# Mutating an antibody Fv against a DUF3253 protein

A glutamate in an acidic loop marks one edge of this site on a DUF3253 domain-containing protein from Micrococcaceae. Beside it lie a helix rich in small hydrophobic residues and the charged start of the N-terminal helix. All structures and binding outcomes here came from computation, not experiment.

Target: MGERIRATIRSLLSHRANTSICPSDVARIVGGPDEGWRKCMGQVRQIAAALAVQGEVVATQNGEPVEADGVKGPIRIRRRHPGE

Starting Fv: VH: QVQLVESGGGVVKPGGSLRVSCVVSGFTSNNPVMHWVRQAPGKGLEWVSSIRQDGSRKNYAESVKGRFTISRDNAKNSLYLQMNSLRAEDTAVYYCARTLILDDYIITLDPWGQGTLVTVSS VL: QAVVTQPPSVSGAPGQRVIISCTGSGSDLGADKNVHWYQQLPGTAPKLLIYGNNKRPSGVPDRFSGSKSGTSASLAITGLQAEDEADYYCQSFLSATRAVFGGGTKLTVL

A model of the two together, with the target as the first chain:
């Protein structure tokens, strides 16, 4: 599961049209359209936080960098830009 | 292999200040998240503080908020903990530990340094 | 304040199996949380023993195993040896940058 989530985040963010994504975009791909995707939400946030620790992505809330698994409410996940 | 070495421990009076340091050596290129964890004599491990790779987002245990400040100097591969308004209950061995990501997504603390002793005593 | 509970001590004779428990709330040890275990030999720094609930780092004997069910995790040590006498800590992350430790368990080999 975790490897699929990580690969999905990377794939979605490699697409030029995706400047940012939300955790549910990832969860719906790996967990499917039914209740399965809701069960993945916590792990998606954990994987996004691990990618942020590695310096690959930035999680944001209202435009501000946040810890993906440390805040309540909606977040966005984006590529980390050079120099950031 | 990565090694962590703490230094700067010693004896201080209550109300005093002390800075402990941790130097990271060995092959590492990613400036990982760093943690301080302490252990009072005969007691368990207590997480104290962490700092993100770029020096932003600092976190503190409630028991040390307002008194301790974590910082880092990535050019020197060094981590610091400035401890002010020290109390007897701050007496402990202070370990640094780094975040290691295993299996591409599992966050751990590995390795740890050998620790530096801080004794707060009259 | 996060609370992760371990028994203060366990004991076993050489060759026996011992289990060290680790329990907490859903926010500390819930379904999506990984539990890690550290061994601290007398006078030494903690060393990563088990990660990701049940995985062994290179160099850790397979007589050490971990498991997790709900908000409870366990470290099992089979074929108990005198050198296993140590303190054992479970640990989780409240978030990627905030850790919490169990109170620790002293293992005595009889």
């Amino acid at each position: 599961m975790g490897e699929r989530i990580r690969a999905t985040i990377r794939s979605l963010l490699s697409h030029r049209a995706n400047t940012s994504i939300c955790p549910s975009d990832v969860a719906r791909i790996v967990g499917g359209p039914d209740e399965g995707w809701r069960k993945c939400m916590g792990q998606v946030r954990q994987i996004a936080a691990a990618l942020a620790v590695q310096g690959e992505v930035v999680a944001t809330q209202n435009g501000e960098p946040v810890e993906a698994d440390g805040v309540k409410g909606p977040i966005r996940i984006r590529r980390r830009h050079p120099g950031e | 292999q990565v090694q962590l070495v703490e230094s700067g421990g010693g004896v201080v009076k209550p109300g005093g200040s002390l800075r402990v340091s941790c130097v990271v050596s060995g092959f590492t290129s990613n400036n990982p998240v760093m943690h301080w964890v302490r252990q009072a004599p005969g007691k368990g491990l207590e997480w104290v503080s962490s700092i993100r790779q770029d020096g932003s987002r600092k976190n503190y245990a409630e028991s040390v908020k307002g008194r301790f400040t974590i910082s880092r100097d990535n050019a020197k591969n060094s981590l610091y903990l400035q401890m002010n308004s020290l109390r007897a209950e701050d007496t402990a061995v202070y370990y640094c530990a780094r975040t290691l990501i295993l299996d591409d997504y599992i966050i751990t603390l590995d390795p740890w340094g050998q620790g530096t002793l801080v004794t707060v005593s009259s | 304040q996060a609370v992760v509970t371990q028994p203060p001590s366990v004991s076993g004779a050489p060759g026996q199996r011992v289990i060290i428990s680790c329990t907490g709330s859903g926010s500390d040890l819930g379904a999506d949380k990984n539990v890690h275990w550290y061994q601290q030999l007398p006078g030494t720094a903690p060393k990563l023993l088990i990660y990701g609930n049940n995985k062994r780092p290179s160099g850790v004997p397979d007589r050490f195993s971990g498991s997790k069910s709900g908000t409870s995790a366990s470290l099992a040590i089979t074929g108990l040896q005198a050198e296993d006498e140590a303190d054992y800590y479970c640990q989780s992350f409240l978030s990627a940058t905030r850790a919490v430790f169990g109170g620790g368990t002293k293992l005595t080999v009889l």

Antibody residues carry HC (heavy chain) or LC (light chain), numbered sequentially along each chain; unlabelled residues are the target's. Each trial mutated the template, the best design up to that point.

Trial 1. HC Y105→W changed a CDR-H3 tyrosine that lay against G2 and I47. It was predicted to improve binding greatly and entered the template. The tryptophan hydrogen-bonded to E3 and touched R6, I47, A50, L51 and Q54, while HC D104 traded its R6 salt bridge for backbone hydrogen bonds to G2 and E3. In this setting, the larger ring probably spanned the two helices better.

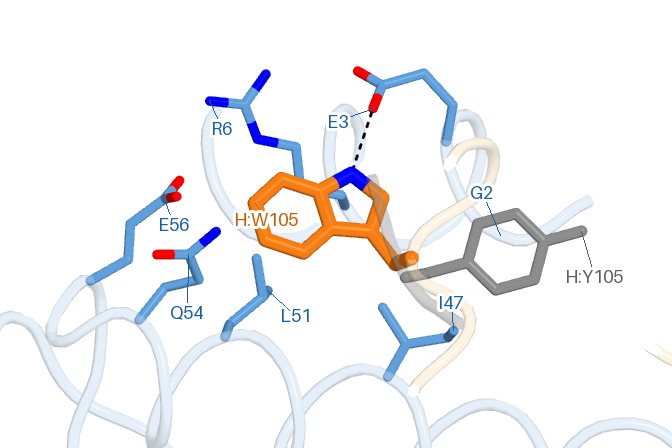
HC Y105→W near G2, E3, R6, I47, L51 and Q54, with the old side chain gray, the new one orange and the target blue. These views use one predicted model apiece and draw its polar contacts as dashes; a bond that most other predictions lack is treated as absent in the text.

Trial 2. LC L94→P replaced a CDR-L3 leucine that only grazed D69. The predicted effect was negative. Proline grazed D69 too, so contacts did not explain the result; its rigid backbone may have strained the loop.

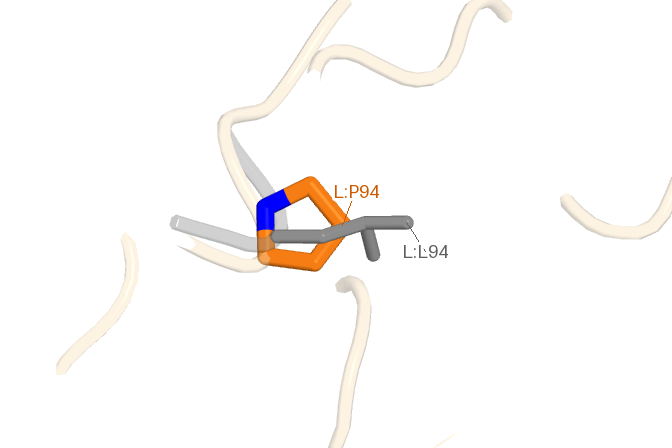
LC L94→P, with no target residue near enough to draw.

Trial 3. LC S95→R altered a CDR-L3 serine that hydrogen-bonded to E67 and rested on D69. The variant was expected to be a weaker binder. Arginine formed a salt bridge with E67, but LC T97 lost its backbone hydrogen bond there. The long side chain may have disturbed the fit between the loops.

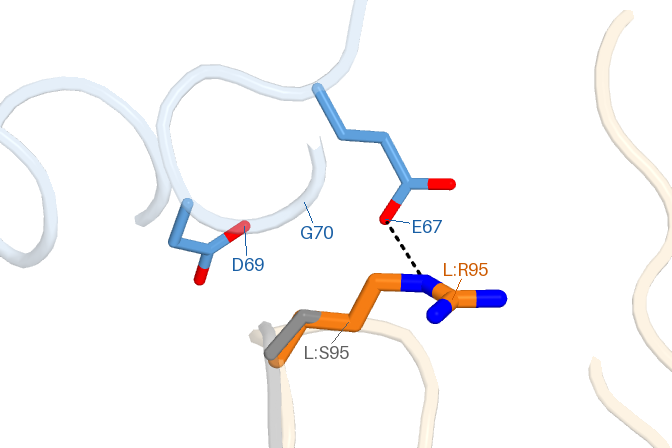
LC S95→R beside E67, D69 and G70.

Trial 4. HC I101→M/LC S95→V changed the same serine and a CDR-H3 isoleucine lying on V53 and Q54. Together they were predicted to impair binding. Methionine touched A50 and Q54, valine could not hydrogen-bond to E67, and HC D104 lost its backbone bonds to G2 and E3. Either mutation could have been responsible.

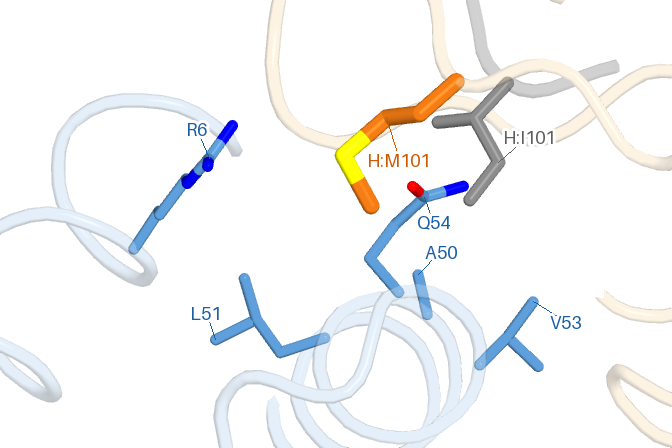
HC I101→M near A50, V53 and Q54.

Trial 5. HC I107→L/HC T108→V altered adjacent CDR-H3 residues, the first touching A50, the second without lasting target contact. The predicted effect was positive, and both were carried forward. Leucine still met A50, valine made no steady contact, and HC Q53 lost its hydrogen bond to the V53 backbone. The contacts left the gain unexplained.

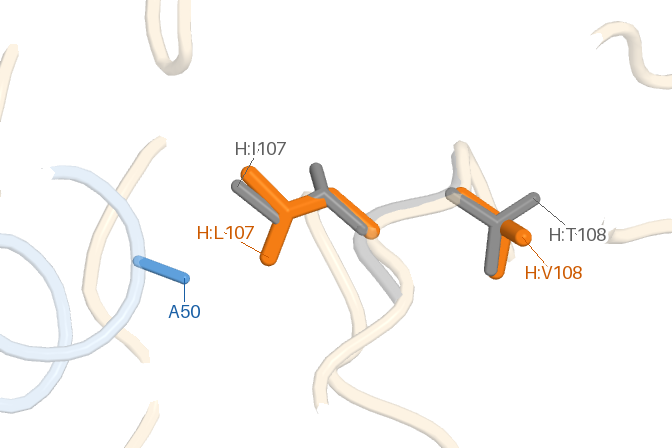
HC I107→L/HC T108→V with A50.

Trial 6. HC P32→A/HC D104→E replaced a CDR-H1 proline with no steady contact and the aspartate bonded to the G2 and E3 backbone. A much weaker binder was expected. Glutamate formed a salt bridge with R6 but sat near the like-charged E3, and HC W105 lost E3, R6 and A50 while gaining G2 and I47. The longer acid may have displaced its neighbor, though it was not tested alone.

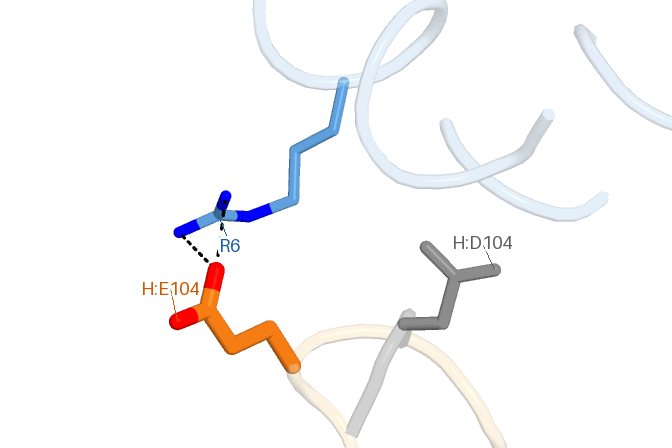
HC D104→E near R6, with the old binder laid onto the new pose.

Trial 7. LC A96→Y enlarged a CDR-L3 alanine that touched A49 and bonded through its backbone to D69. This was predicted to impair binding. Tyrosine kept both contacts and reached A52, V53 and E67, but HC R57 left V66 and LC T97 lost its backbone bond to E67. In this template, fitting the ring may have cost more than it returned.

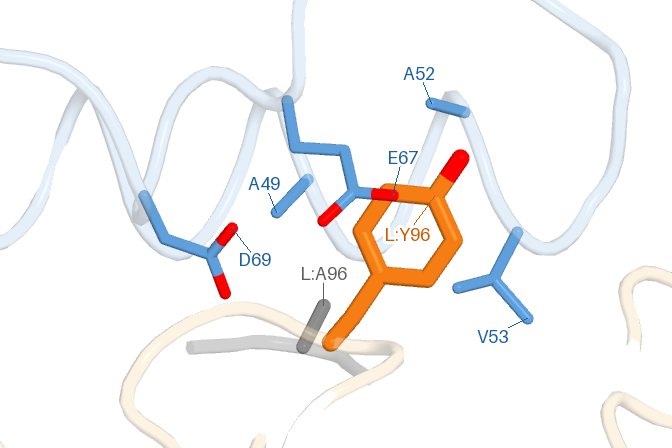
LC A96→Y among A49, A52, V53, E67 and D69.

Trial 8. HC I101→V/LC R98→L shortened the isoleucine, then resting on Q54, and replaced a CDR-L3 arginine that brushed E67 and G70. The predicted effect was negative. Valine retained Q54, while leucine had no lasting contact. Less hydrophobic bulk, or less positive charge near the acidic loop, could account for it.

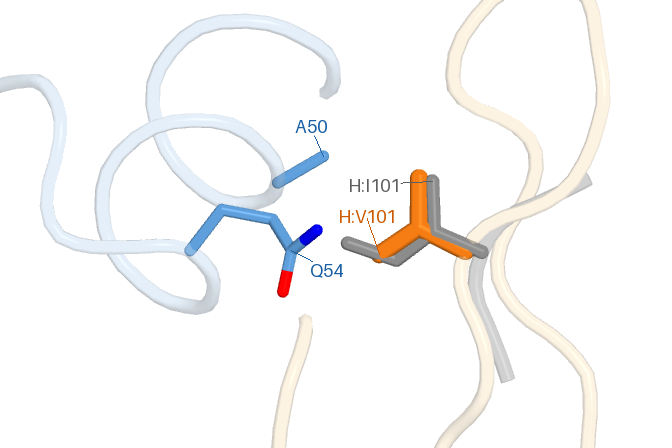
HC I101→V beside A50 and Q54.

Trial 9. HC D104→E/HC W105→Q changed the aspartate bonded to G2 and E3 and the tryptophan lying between the helices. The pair was predicted to impair binding severely. No reliable bound structure emerged; losing the ring and lengthening the acid may have undone this anchor.

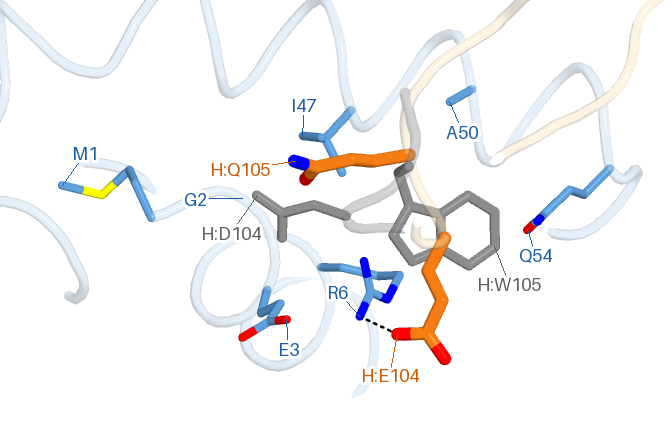
HC D104→E/HC W105→Q with G2, E3, R6, I47, A50 and Q54.

Trial 10. LC A96→Q/LC T97→I replaced the alanine contacting A49 and D69 and a threonine hydrogen-bonded to E67. The variant was expected to be a far weaker binder. Its placement was too uncertain to read contacts, although isoleucine lacks a hydroxyl to offer E67.

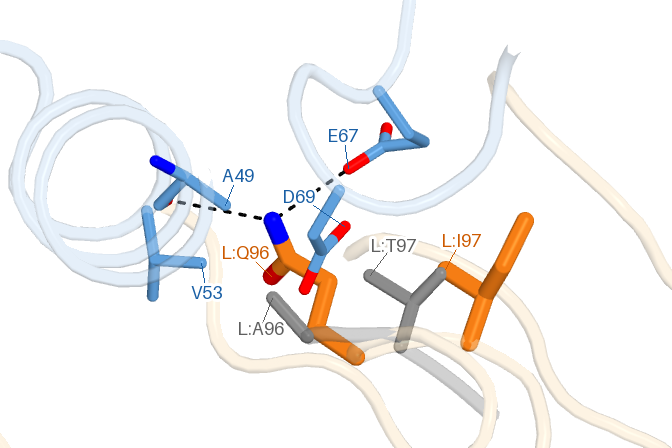
LC A96→Q/LC T97→I with A49, V53, E67 and D69.

Trial 11. HC P32→G/LC L94→I/LC S95→Y changed the proline without steady contact, the leucine skimming D69 and the serine bonded to E67. The predicted effect was strongly negative. The model found no dependable pose. Glycine might have loosened CDR-H1, or tyrosine crowded the acidic loop.

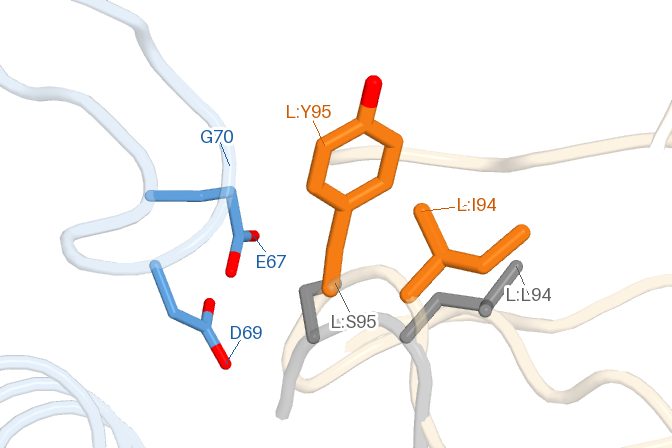
LC L94→I/LC S95→Y with E67, D69 and G70.

Trial 12. HC T99→I/HC D103→E/LC A96→Y combined mutations at two CDR-H3 positions lacking steady contact with one at the alanine by A49 and D69. They were predicted to improve binding, and all joined the template. Tyrosine touched A49, V53 and E67 and kept the D69 bond; HC E103 made no steady contact. V53 was now grazed by HC I99, touched by HC I101 and hydrogen-bonded by HC Q53, although LC S95 and LC T97 each lost a bond to E67. Since tyrosine alone had fared worse, one or both HC mutations probably mattered, perhaps by helping enclose V53.

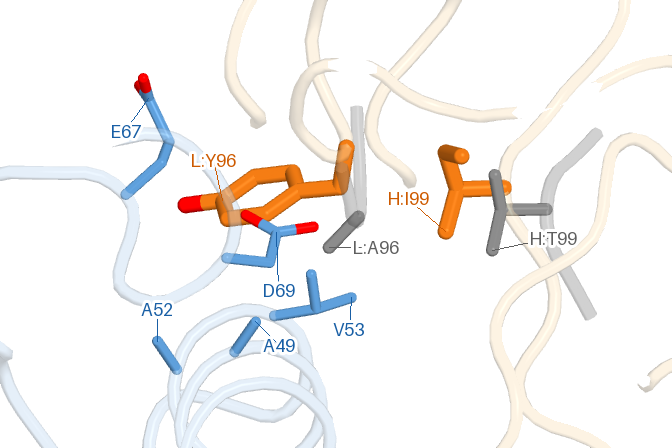
HC T99→I/LC A96→Y near A49, A52, V53, E67 and D69.

Trial 13. HC Q53→L/HC I101→R replaced the CDR-H2 glutamine bonded to the V53 backbone and the isoleucine covering V53 and Q54. A weaker binder was expected. Leucine made no lasting contact, and arginine only skimmed E3 and Q54. Loss of either the bond or the hydrophobic cover was a plausible cause.

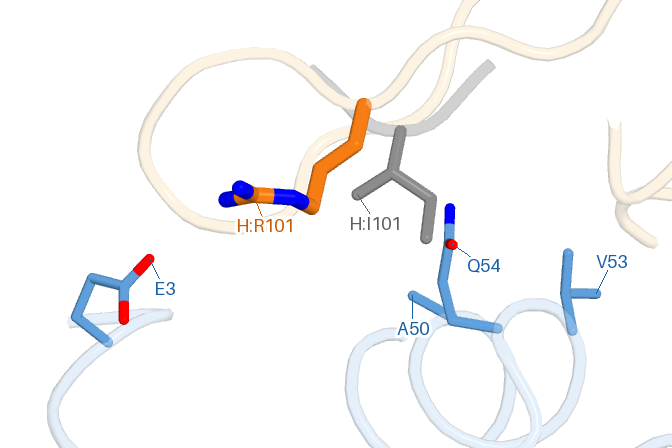
HC I101→R near E3, A50, V53 and Q54.

Trial 14. HC W105→Y reverted the tryptophan that bonded to E3 and touched R6, I47, A50, L51 and Q54. The predicted effect was roughly neutral, so tryptophan stayed. Tyrosine now hydrogen-bonded to E3 and R6 and lay against G2, I47 and A50, engaging more of the site than at the start. Tryptophan's earlier advantage apparently depended on its surroundings.

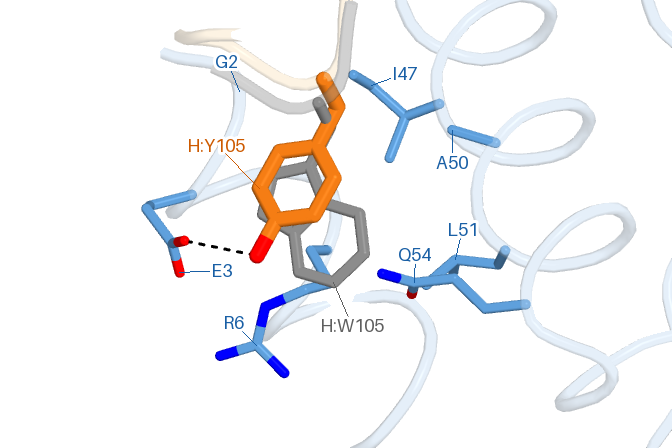
HC W105→Y among G2, E3, R6, I47, A50, L51 and Q54.

Trial 15. HC R57→P/HC I101→T/HC L107→V changed a CDR-H2 arginine that held P65 and V66 and salt-bridged E67, the isoleucine on V53 and Q54, and the leucine on A50 and V53. The set was predicted to impair binding sharply. Proline made no steady contact, threonine hydrogen-bonded to Q54, and valine kept only A50. Releasing the loop and uncovering V53 may both have contributed.

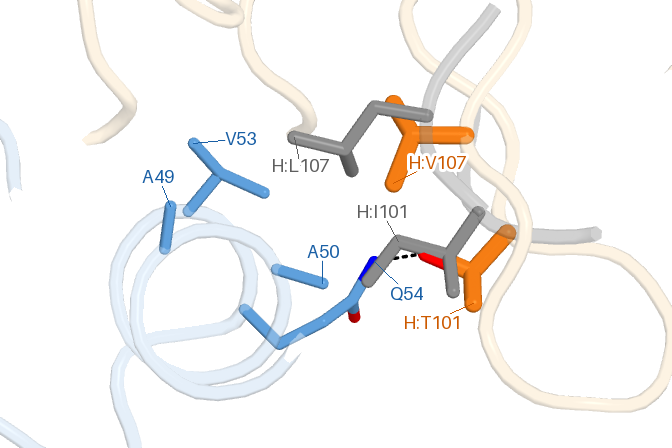
HC I101→T/HC L107→V near A49, A50, V53 and Q54.

Trial 16. HC I99→L/HC D104→F/LC S95→E altered the isoleucine grazing V53, the aspartate bonded to G2 and E3, and the serine against E67 and D69. The predicted effect was heavily negative. No trustworthy complex resulted. Phenylalanine could not reproduce the aspartate's hydrogen bonds, and glutamate may have been repelled by the acidic loop.

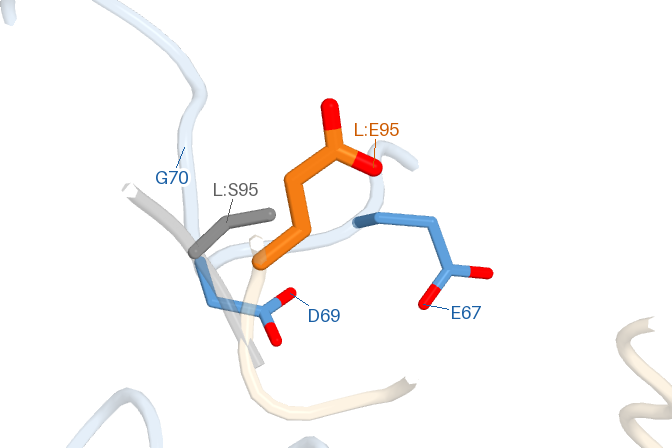
LC S95→E with E67, D69 and G70.

The best design came from trial 12 and carried HC T99→I/HC D103→E/HC Y105→W/HC I107→L/HC T108→V/LC A96→Y. It was expected to be a much stronger binder than the starting Fv, and its interface was modelled with confidence.

Final Fv: VH: QVQLVESGGGVVKPGGSLRVSCVVSGFTSNNPVMHWVRQAPGKGLEWVSSIRQDGSRKNYAESVKGRFTISRDNAKNSLYLQMNSLRAEDTAVYYCARILILEDWILVLDPWGQGTLVTVSS VL: QAVVTQPPSVSGAPGQRVIISCTGSGSDLGADKNVHWYQQLPGTAPKLLIYGNNKRPSGVPDRFSGSKSGTSASLAITGLQAEDEADYYCQSFLSYTRAVFGGGTKLTVL

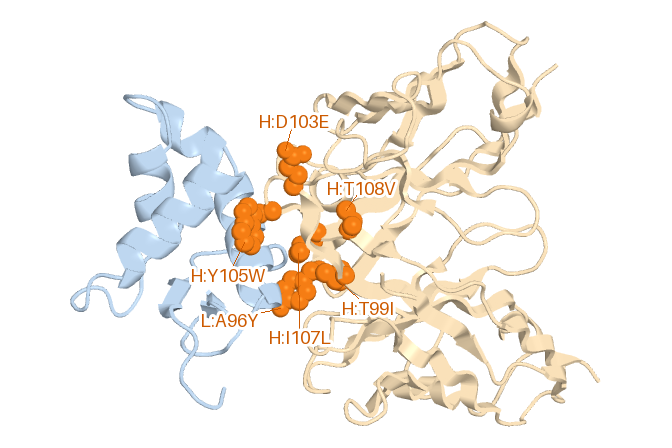
The final complex, with the target pale blue, the binder pale orange and the changed side chains as orange spheres.

For this target, the predictions favored an aromatic ring at HC 105 between the helices, and a short aspartate at HC 104 facing the G2 and E3 backbone. Around A50, V53 and Q54, they favored isoleucine at HC 101 and leucine at HC 107, with HC Q53 bonding to the backbone. At the acidic loop, they favored arginine at HC 57 and small hydroxyl-bearing residues at LC 95 and LC 97. Tyrosine at LC 96 was favored only alongside the HC 99 and HC 103 mutations.

The predictions argued against proline at LC 94, larger residues at LC 95 and replacing HC D104 or HC I101, though much of that evidence came from combined mutations. A new salt bridge or extra contacts did not by themselves ensure better predicted binding.